A leucine stands out among the serines, asparagines and lysines of a largely polar, strand-rich site on the general secretion pathway GspH domain-containing protein of Desulfohalobium retbaense. This protein was the target for a nanobody of 125 residues, which was altered one replacement at a time. All structures and binding outcomes described here came from computational prediction, and none was measured.

The target sequence was MISSQGAELRSAVRSTRSHLMQARLEALKRYSTITFSLSQNGYNATNSDGNVLLFSKKFPRGVSAVVSSENEEFNFTPLGVVKNKNGRAKSFVFDVKNNKNDSVRMRISAAGNIKVMD

The starting nanobody sequence was QVQLVESGGGLVQTGGSLRLSCAASGRTDSIQNMGWFRQAPGKEREFVSSIQWIVGKTFYANSVKGRFTISRDNAKNTVYLQMNSLKAEDTAVYYCAAGTRPVASGRSESDYDYWGQGTQVTVSS

Backbone model:
Amino acid sequence: MISSQGAELRSAVRSTRSHLMQARLEALKRYSTITFSLSQNGYNATNSDGNVLLFSKKFPRGVSAVVSSENEEFNFTPLGVVKNKNGRAKSFVFDVKNNKNDSVRMRISAAGNIKVMD
Amino acid sequence: QVQLVESGGGLVQTGGSLRLSCAASGRTDSIQNMGWFRQAPGKEREFVSSIQWIVGKTFYANSVKGRFTISRDNAKNTVYLQMNSLKAEDTAVYYCAAGTRPVASGRSESDYDYWGQGTQVTVSS
Repeated sequence: MISSQGAELRSAVRSTRSHLMQARLEALKRYSTITFSLSQNGYNATNSDGNVLLFSKKFPRGVSAVVSSENEEFNFTPLGVVKNKNGRAKSFVFDVKNNKNDSVRMRISAAGNIKVMD
Repeated sequence: QVQLVESGGGLVQTGGSLRLSCAASGRTDSIQNMGWFRQAPGKEREFVSSIQWIVGKTFYANSVKGRFTISRDNAKNTVYLQMNSLKAEDTAVYYCAAGTRPVASGRSESDYDYWGQGTQVTVSS
């Protein structure tokens, strides 16, 4: 039971990292900004207009992200810099947790590096 | 299978407000988007508003921007439509819809797989 909850958290973190890397790559490949939107329940990625959906994923039951508001958005730009909604280069940090309060912290640097932190 | 039940419709004077609710039941874990459409007598059903269920991003028809607000309560699997500054042109049957495929804006009827029975909104002068 405990090992399955920890396994689900680690799997969700790996999937989230993969999707973040995908969004970054799409911004470079399309030469256009890709907006990553993160909520407690999951995330999606869209182009800057919001009219093209690249992916939309729900966290598994018992897994959630810690966000300061209903959602957080950050932009993968075509030149590799990550920016907030005000256009400023910024790093982003958020936790993904399970029902046992195990958590994994993820960081996206302003340079676009995505790191899972222990 | 998802079932949708609308409530909150009724008669209101021009300039008034109403709040519609739509409760989803059944396989609600499959919902990716929810929306509101409306149909006035003799007219085709038209988009009003939608919300991406997972991240909460919202979309509106131009005719209702600034007057209507869509919101959600994930715990209750319910979407709301707060309708302010109502006009005679808003008189219609309002339908709640839910889709199970990821879509960007949810403005098309084809984005939705399940529909409620509708609730009547009548705006009188």

Residues were numbered sequentially along each chain, without an antibody numbering scheme. In the starting model, the nanobody's CDR2 made most of the contacts: Gln52 hydrogen-bonded to target Asn44, Ile54 lay against target Gly42 and Lys58, and Val55 covered target Ser37, Tyr43 and Asn44. Gln32 in CDR1 hydrogen-bonded to target Ser56, Ala104 in CDR3 met target Asn51 and Val52, and framework Arg72 paired with target Glu70.

The first round introduced S105Y in CDR3, which, according to the structural model, increased binding. Ser105 had made no lasting contact, whereas the tyrosine rested against target Asn51, formed a backbone hydrogen bond with it and also bonded to the backbone of target Ser48. Nearby, binder Pro102 gained a main-chain hydrogen bond with target Leu53, Gln32 settled against that leucine, and Ala104 reached target Thr46. The larger residue apparently helped seat the whole loop, and this variant became the current lead.

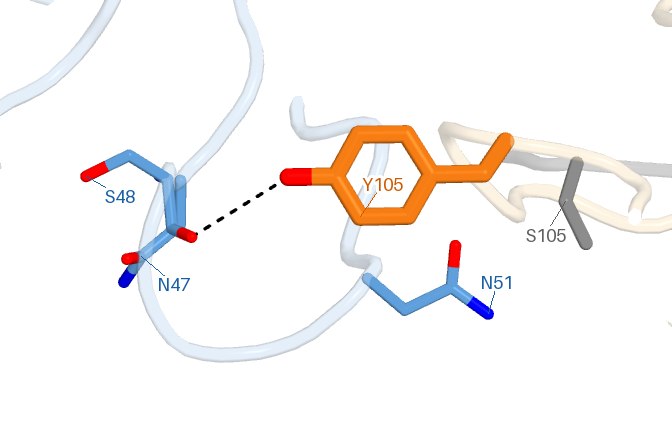
S105Y is shown near target Asn47, Ser48 and Asn51, with the old side chain gray, the new one orange and target residues blue. Each close-up shows one of several predicted models, with close polar atoms joined by dashes; a bond that most other predictions lack is treated as absent in the text.

For the D111G variant, also in CDR3, predicted affinity fell relative to the current lead. Asp111 had only grazed target Asn51, and glycine made no persistent contact. The backbone bonds from binder Pro102 to target Leu53 and from Ala104 to Asn51 nevertheless disappeared, suggesting that the aspartate supported the loop's shape.

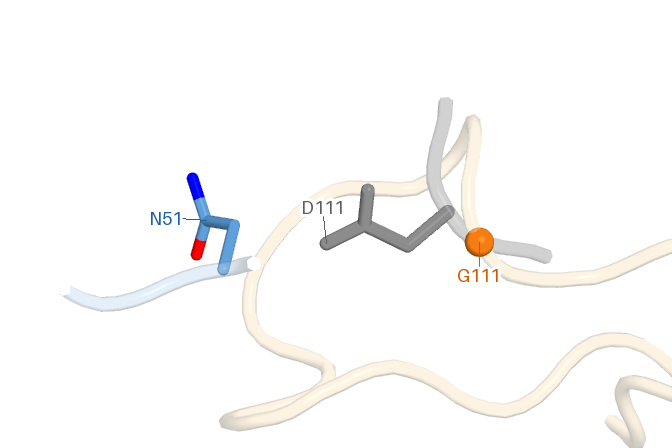
D111G is shown with target Asn51.

The I54E variant, in CDR2, was predicted to bind far worse. Ile54 had lain against target Gly42, Lys57 and Lys58, with a backbone hydrogen bond to Ser39, but the glutamate variant could not be placed reliably. Although nearby lysines might seem to invite an acid, the isoleucine probably used their hydrocarbon stems, where a carboxylate would be costly to bury.

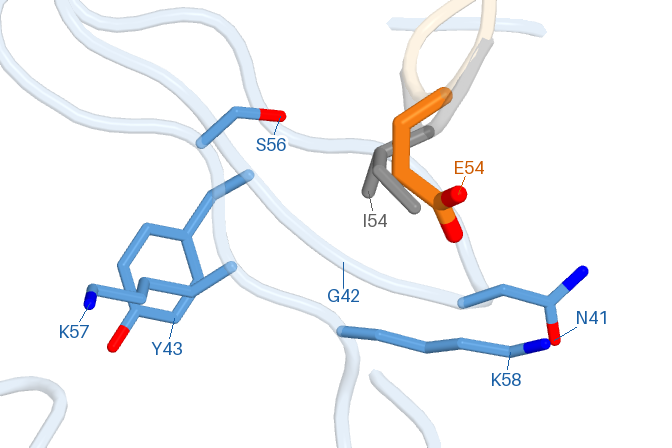
I54E is shown among target Asn41, Gly42, Tyr43, Ser56, Lys57 and Lys58.

In the model, G56S in CDR2 decreased binding. Glycine had skimmed target Glu70 and Asn71, and serine kept only a faint contact with the latter. The salt bridge from binder Arg72 to Glu70 was lost, as was the Pro102 bond to target Leu53. This turn may have needed glycine's small size or backbone freedom.

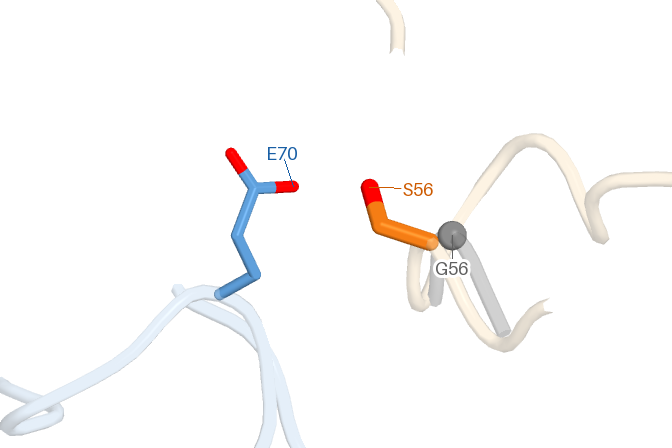
G56S is shown with target Glu70.

With P102V in CDR3, computed affinity fell steeply. Proline had shared a main-chain hydrogen bond with target Leu53, whereas the valine variant yielded no dependable arrangement of the complex. Branching close to the backbone may have been awkward here, although no contacts were available to test that idea.

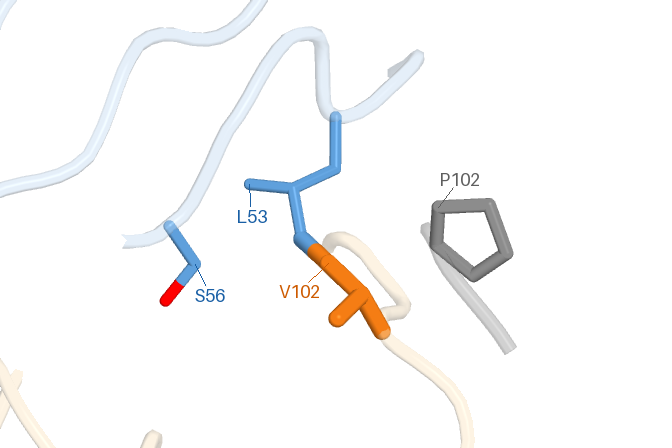
P102V is shown beside target Leu53 and Ser56.

The D111A variant was expected to bind far worse than the current lead. Alanine lost the aspartate's marginal contact with target Asn51, and the binder also gave up the Pro102 bond to target Leu53 and the Ala104 contact with target Thr46. Since alanine is less flexible than glycine, added flexibility alone was unlikely to explain the losses at this position.

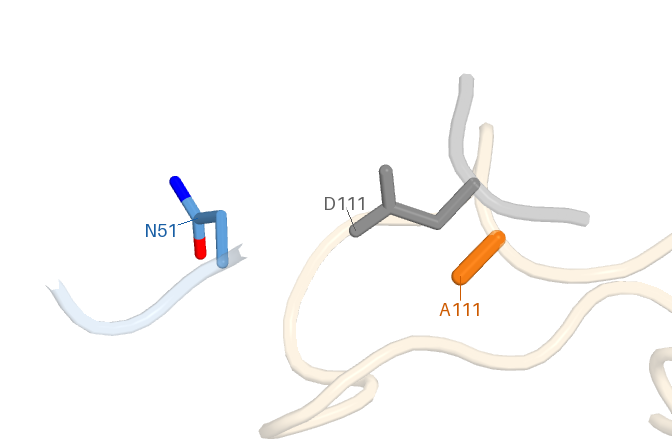
D111A is shown with target Asn51.

According to the prediction, K57H in CDR2 sharply decreased binding. In the current lead, binder Lys57 lay against target Glu73 and formed a salt bridge with it; with histidine, the binding mode became uncertain. Being shorter and mostly uncharged at neutral pH, histidine presumably could not maintain the pairing.

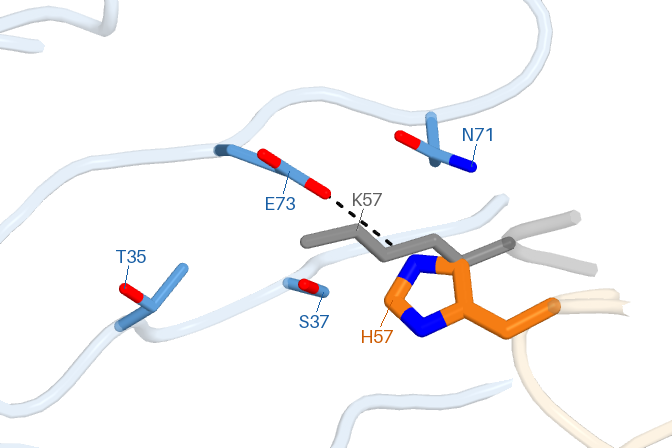
K57H is shown near target Thr35, Ser37, Asn71 and Glu73.

For Y105R, modelled affinity stayed about level. Arginine exchanged the tyrosine's contacts for hydrogen bonds to target Asn51 and the backbone of Asp49. Binder Asp29 gained a backbone bond with target Lys58, while the Pro102 bond to target Leu53 was lost. Gains and losses seemingly balanced, and tyrosine was retained.

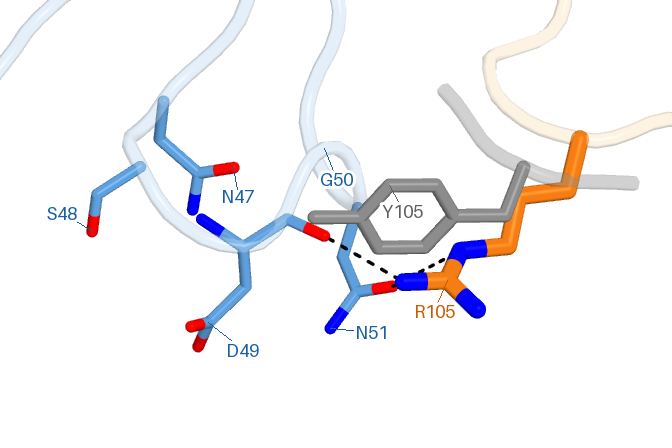
Y105R is shown along target Asn47, Ser48, Asp49, Gly50 and Asn51.

The Y105F variant was predicted to bind better. Phenylalanine kept both the packing and the backbone hydrogen bond at target Asn51, giving up only the bond to Ser48. The hydroxyl was evidently dispensable, perhaps because its bond did not repay the cost of shedding water. Phe105 was carried forward in the current lead.

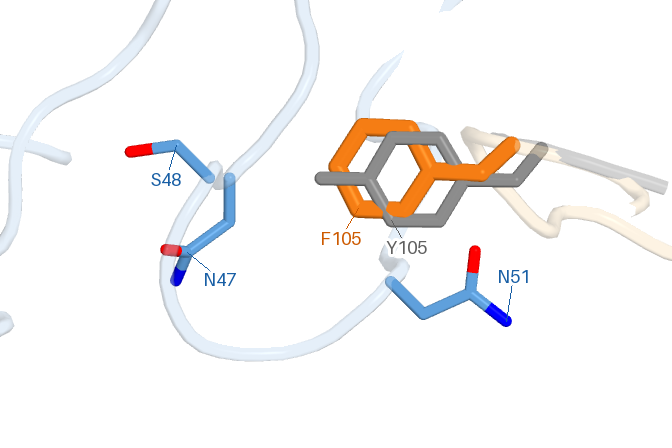
Y105F is shown near target Asn47, Ser48 and Asn51.

The model indicated that D111N greatly decreased binding. Asparagine made no stable target contact, and the binder again lost the Pro102 bond and Gln32 contact at target Leu53, along with the Ala104 contact at target Thr46. Because asparagine nearly matches aspartate in shape, the three replacements together implicated the carboxylate, possibly in organizing CDR3.

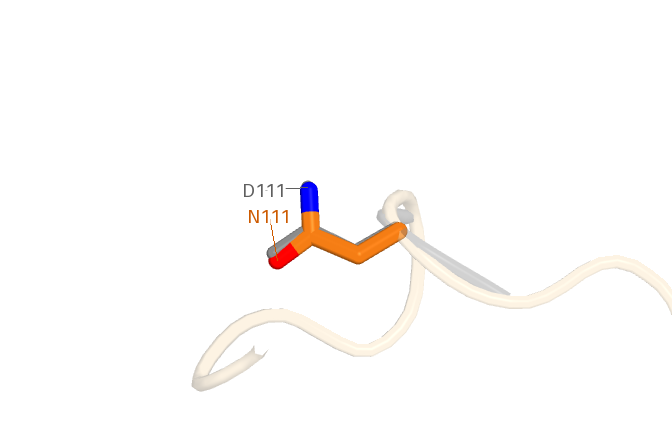
D111N is shown with the old binder laid onto the new pose and no target residue close enough to draw.

With P102K, predicted affinity remained about the same. Lysine preserved the main-chain bond to target Leu53 and added side-chain contact with it. The proline ring was thus not essential, and an unbranched chain seemed to fit where valine had not. The current lead kept its proline.

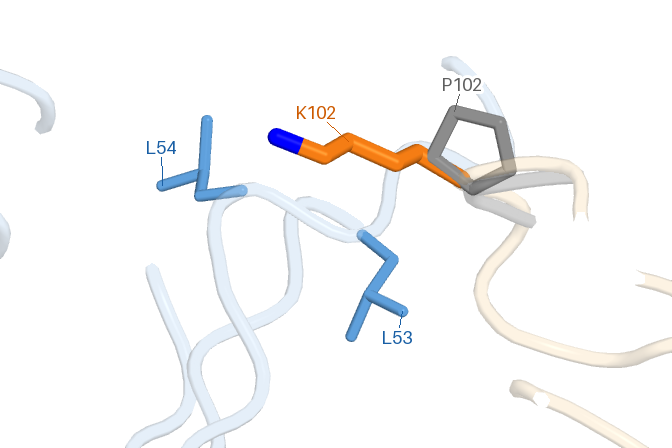
P102K is shown beside target Leu53 and Leu54.

The A104G variant, in CDR3, bound worse in the model. Alanine had nestled against target Thr46 and Asn51 and hydrogen-bonded to Asn51 through its backbone, while glycine merely brushed Asn51 and Leu53. The backbone bonds of binder Pro102 and Phe105 vanished too, so one methyl group appeared to steady this entire stretch.

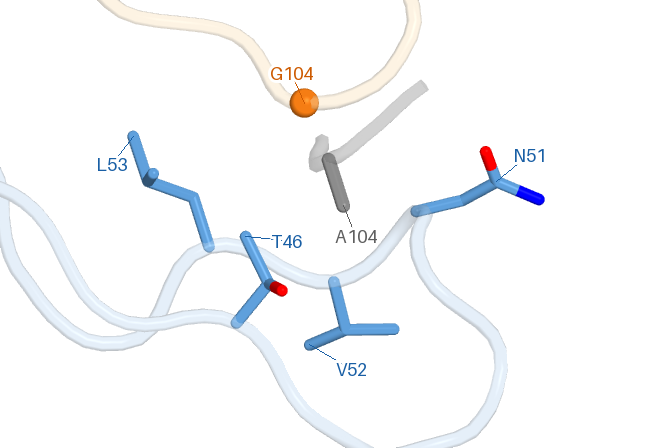
A104G is shown among target Thr46, Asn51, Val52 and Leu53.

According to the structural model, G106A in CDR3 increased binding. The contacts did not explain this: glycine's slight touch on target Asn51 disappeared, as did Phe105's packing and one Ala104 bond there, while binder Lys57 gained contact with target Glu73. Alanine may have stiffened the loop usefully, and it joined the current lead.

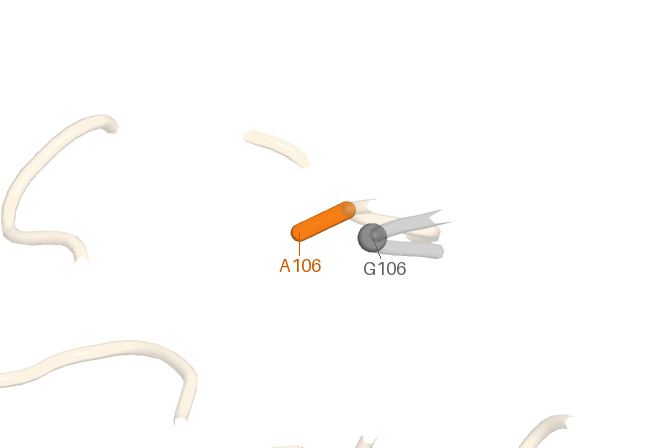
G106A is shown with no target residue close enough to draw.

For D113A, further along CDR3, computed affinity held roughly steady. Neither residue engaged the target, although binder Ala104 regained a backbone bond to target Asn51. Unlike Asp111, this aspartate seemed unimportant, and the replacement was not adopted.

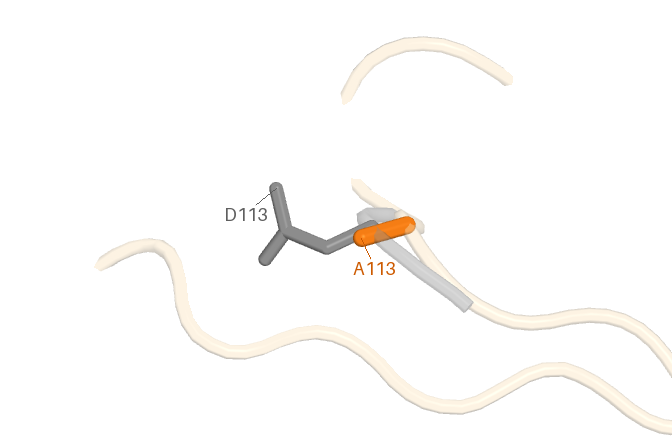
D113A is shown with no target residue near enough to appear.

The F105K variant was predicted to bind worse. Lysine bonded to the backbone of target Asp49 and leaned on Gly50, but lost phenylalanine's backbone bond with Asn51. Tyrosine, arginine and phenylalanine had all engaged Asn51, which suggested that this contact mattered more than reaching Asp49.

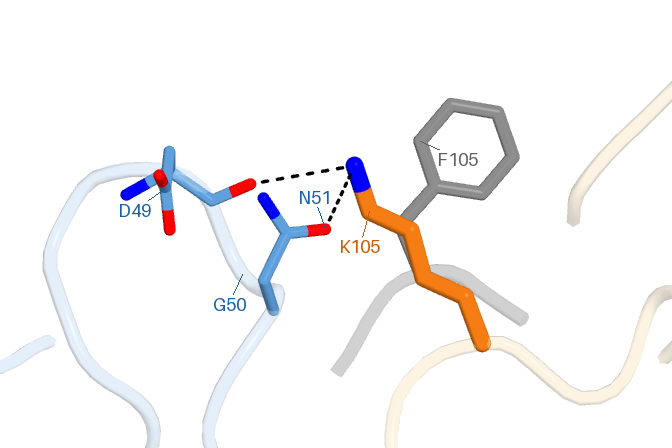
F105K is shown near target Asp49, Gly50 and Asn51.

In the model, Q32L in CDR1 increased binding. Both glutamine and leucine lay against target Leu53, so the partner was unchanged, but a nonpolar side chain was probably the better match for it. Leu32 was incorporated into the current lead.

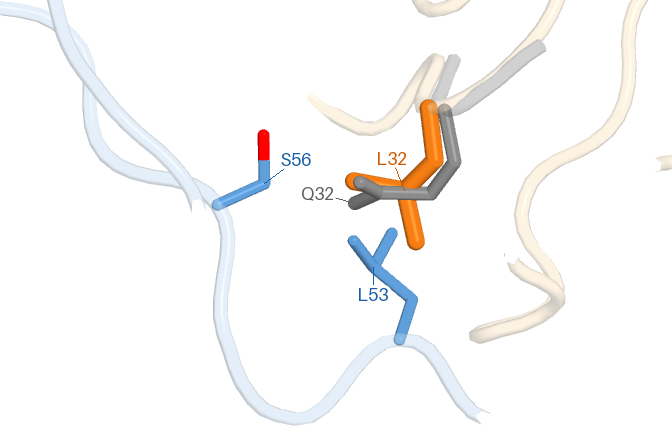
Q32L is shown with target Leu53 and Ser56.

For V55F in CDR2, predicted affinity fell markedly. Phenylalanine kept valine's contacts with target Ser37, Tyr43 and Asn44, spread onto Leu38, Ser39, Gly42 and Asn71, and made a backbone bond with target Ser56. However, binder Ile54 lost its hold on target Ser39 and Gly42, and Leu32 left target Leu53. The ring seemingly won its wider footprint by displacing other anchors.

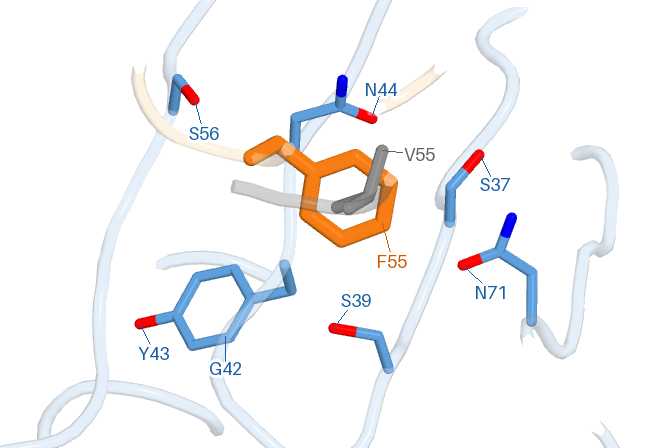
V55F is shown among target Ser37, Ser39, Gly42, Tyr43, Asn44, Ser56 and Asn71.

The P102K variant, now built on the lead containing Leu32 and Ala106, was again expected to bind about as well. Proline and lysine each rested against target Leu53 and shared a main-chain bond with it, so lysine offered nothing new and proline stayed.

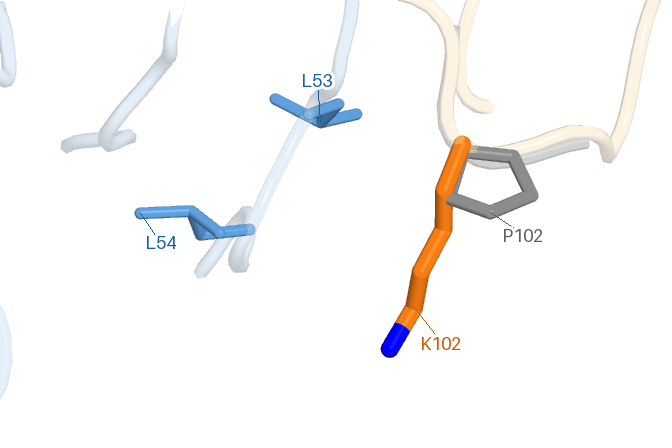
P102K is shown in this background beside target Leu53 and Leu54.

The best design overall was Q32L/S105F/G106A, which had a confidently modelled interface and was predicted to bind far better than the starting nanobody.

Its sequence was QVQLVESGGGLVQTGGSLRLSCAASGRTDSILNMGWFRQAPGKEREFVSSIQWIVGKTFYANSVKGRFTISRDNAKNTVYLQMNSLKAEDTAVYYCAAGTRPVAFARSESDYDYWGQGTQVTVSS

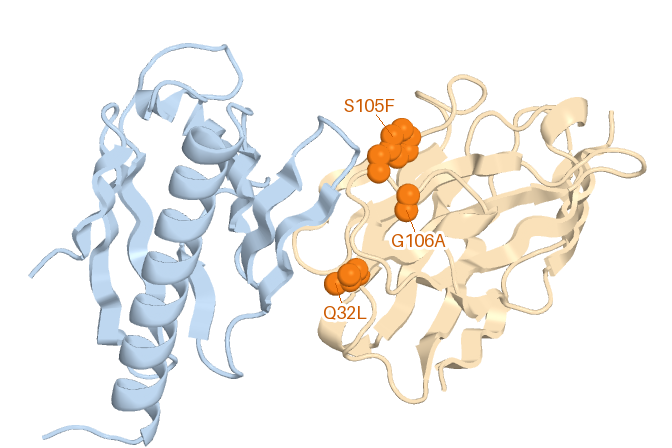
The final complex is shown with the target pale blue, the binder pale orange and the side chains that differ from the start as orange spheres.

Taken together, the predictions favored a binder that gripped the target's strands with compact nonpolar residues in CDR2, Ile54 over Gly42 and Lys58 and Val55 over Ser37, Tyr43 and Asn44, while binder Lys57 paired with target Glu73. Target Leu53 was best served by leucine at binder position 32 and a main-chain bond from proline or lysine at 102. Around target Asn51, the preference was for alanine at 104 and phenylalanine at 105, with alanine at 106 and aspartate at 111 probably acting through loop shape. The predictions disfavored an acid at binder position 54, a bulky ring at 55, serine in place of Gly56, histidine at 57, valine at 102, glycine at 104, lysine at 105 and loss of the carboxylate at 111.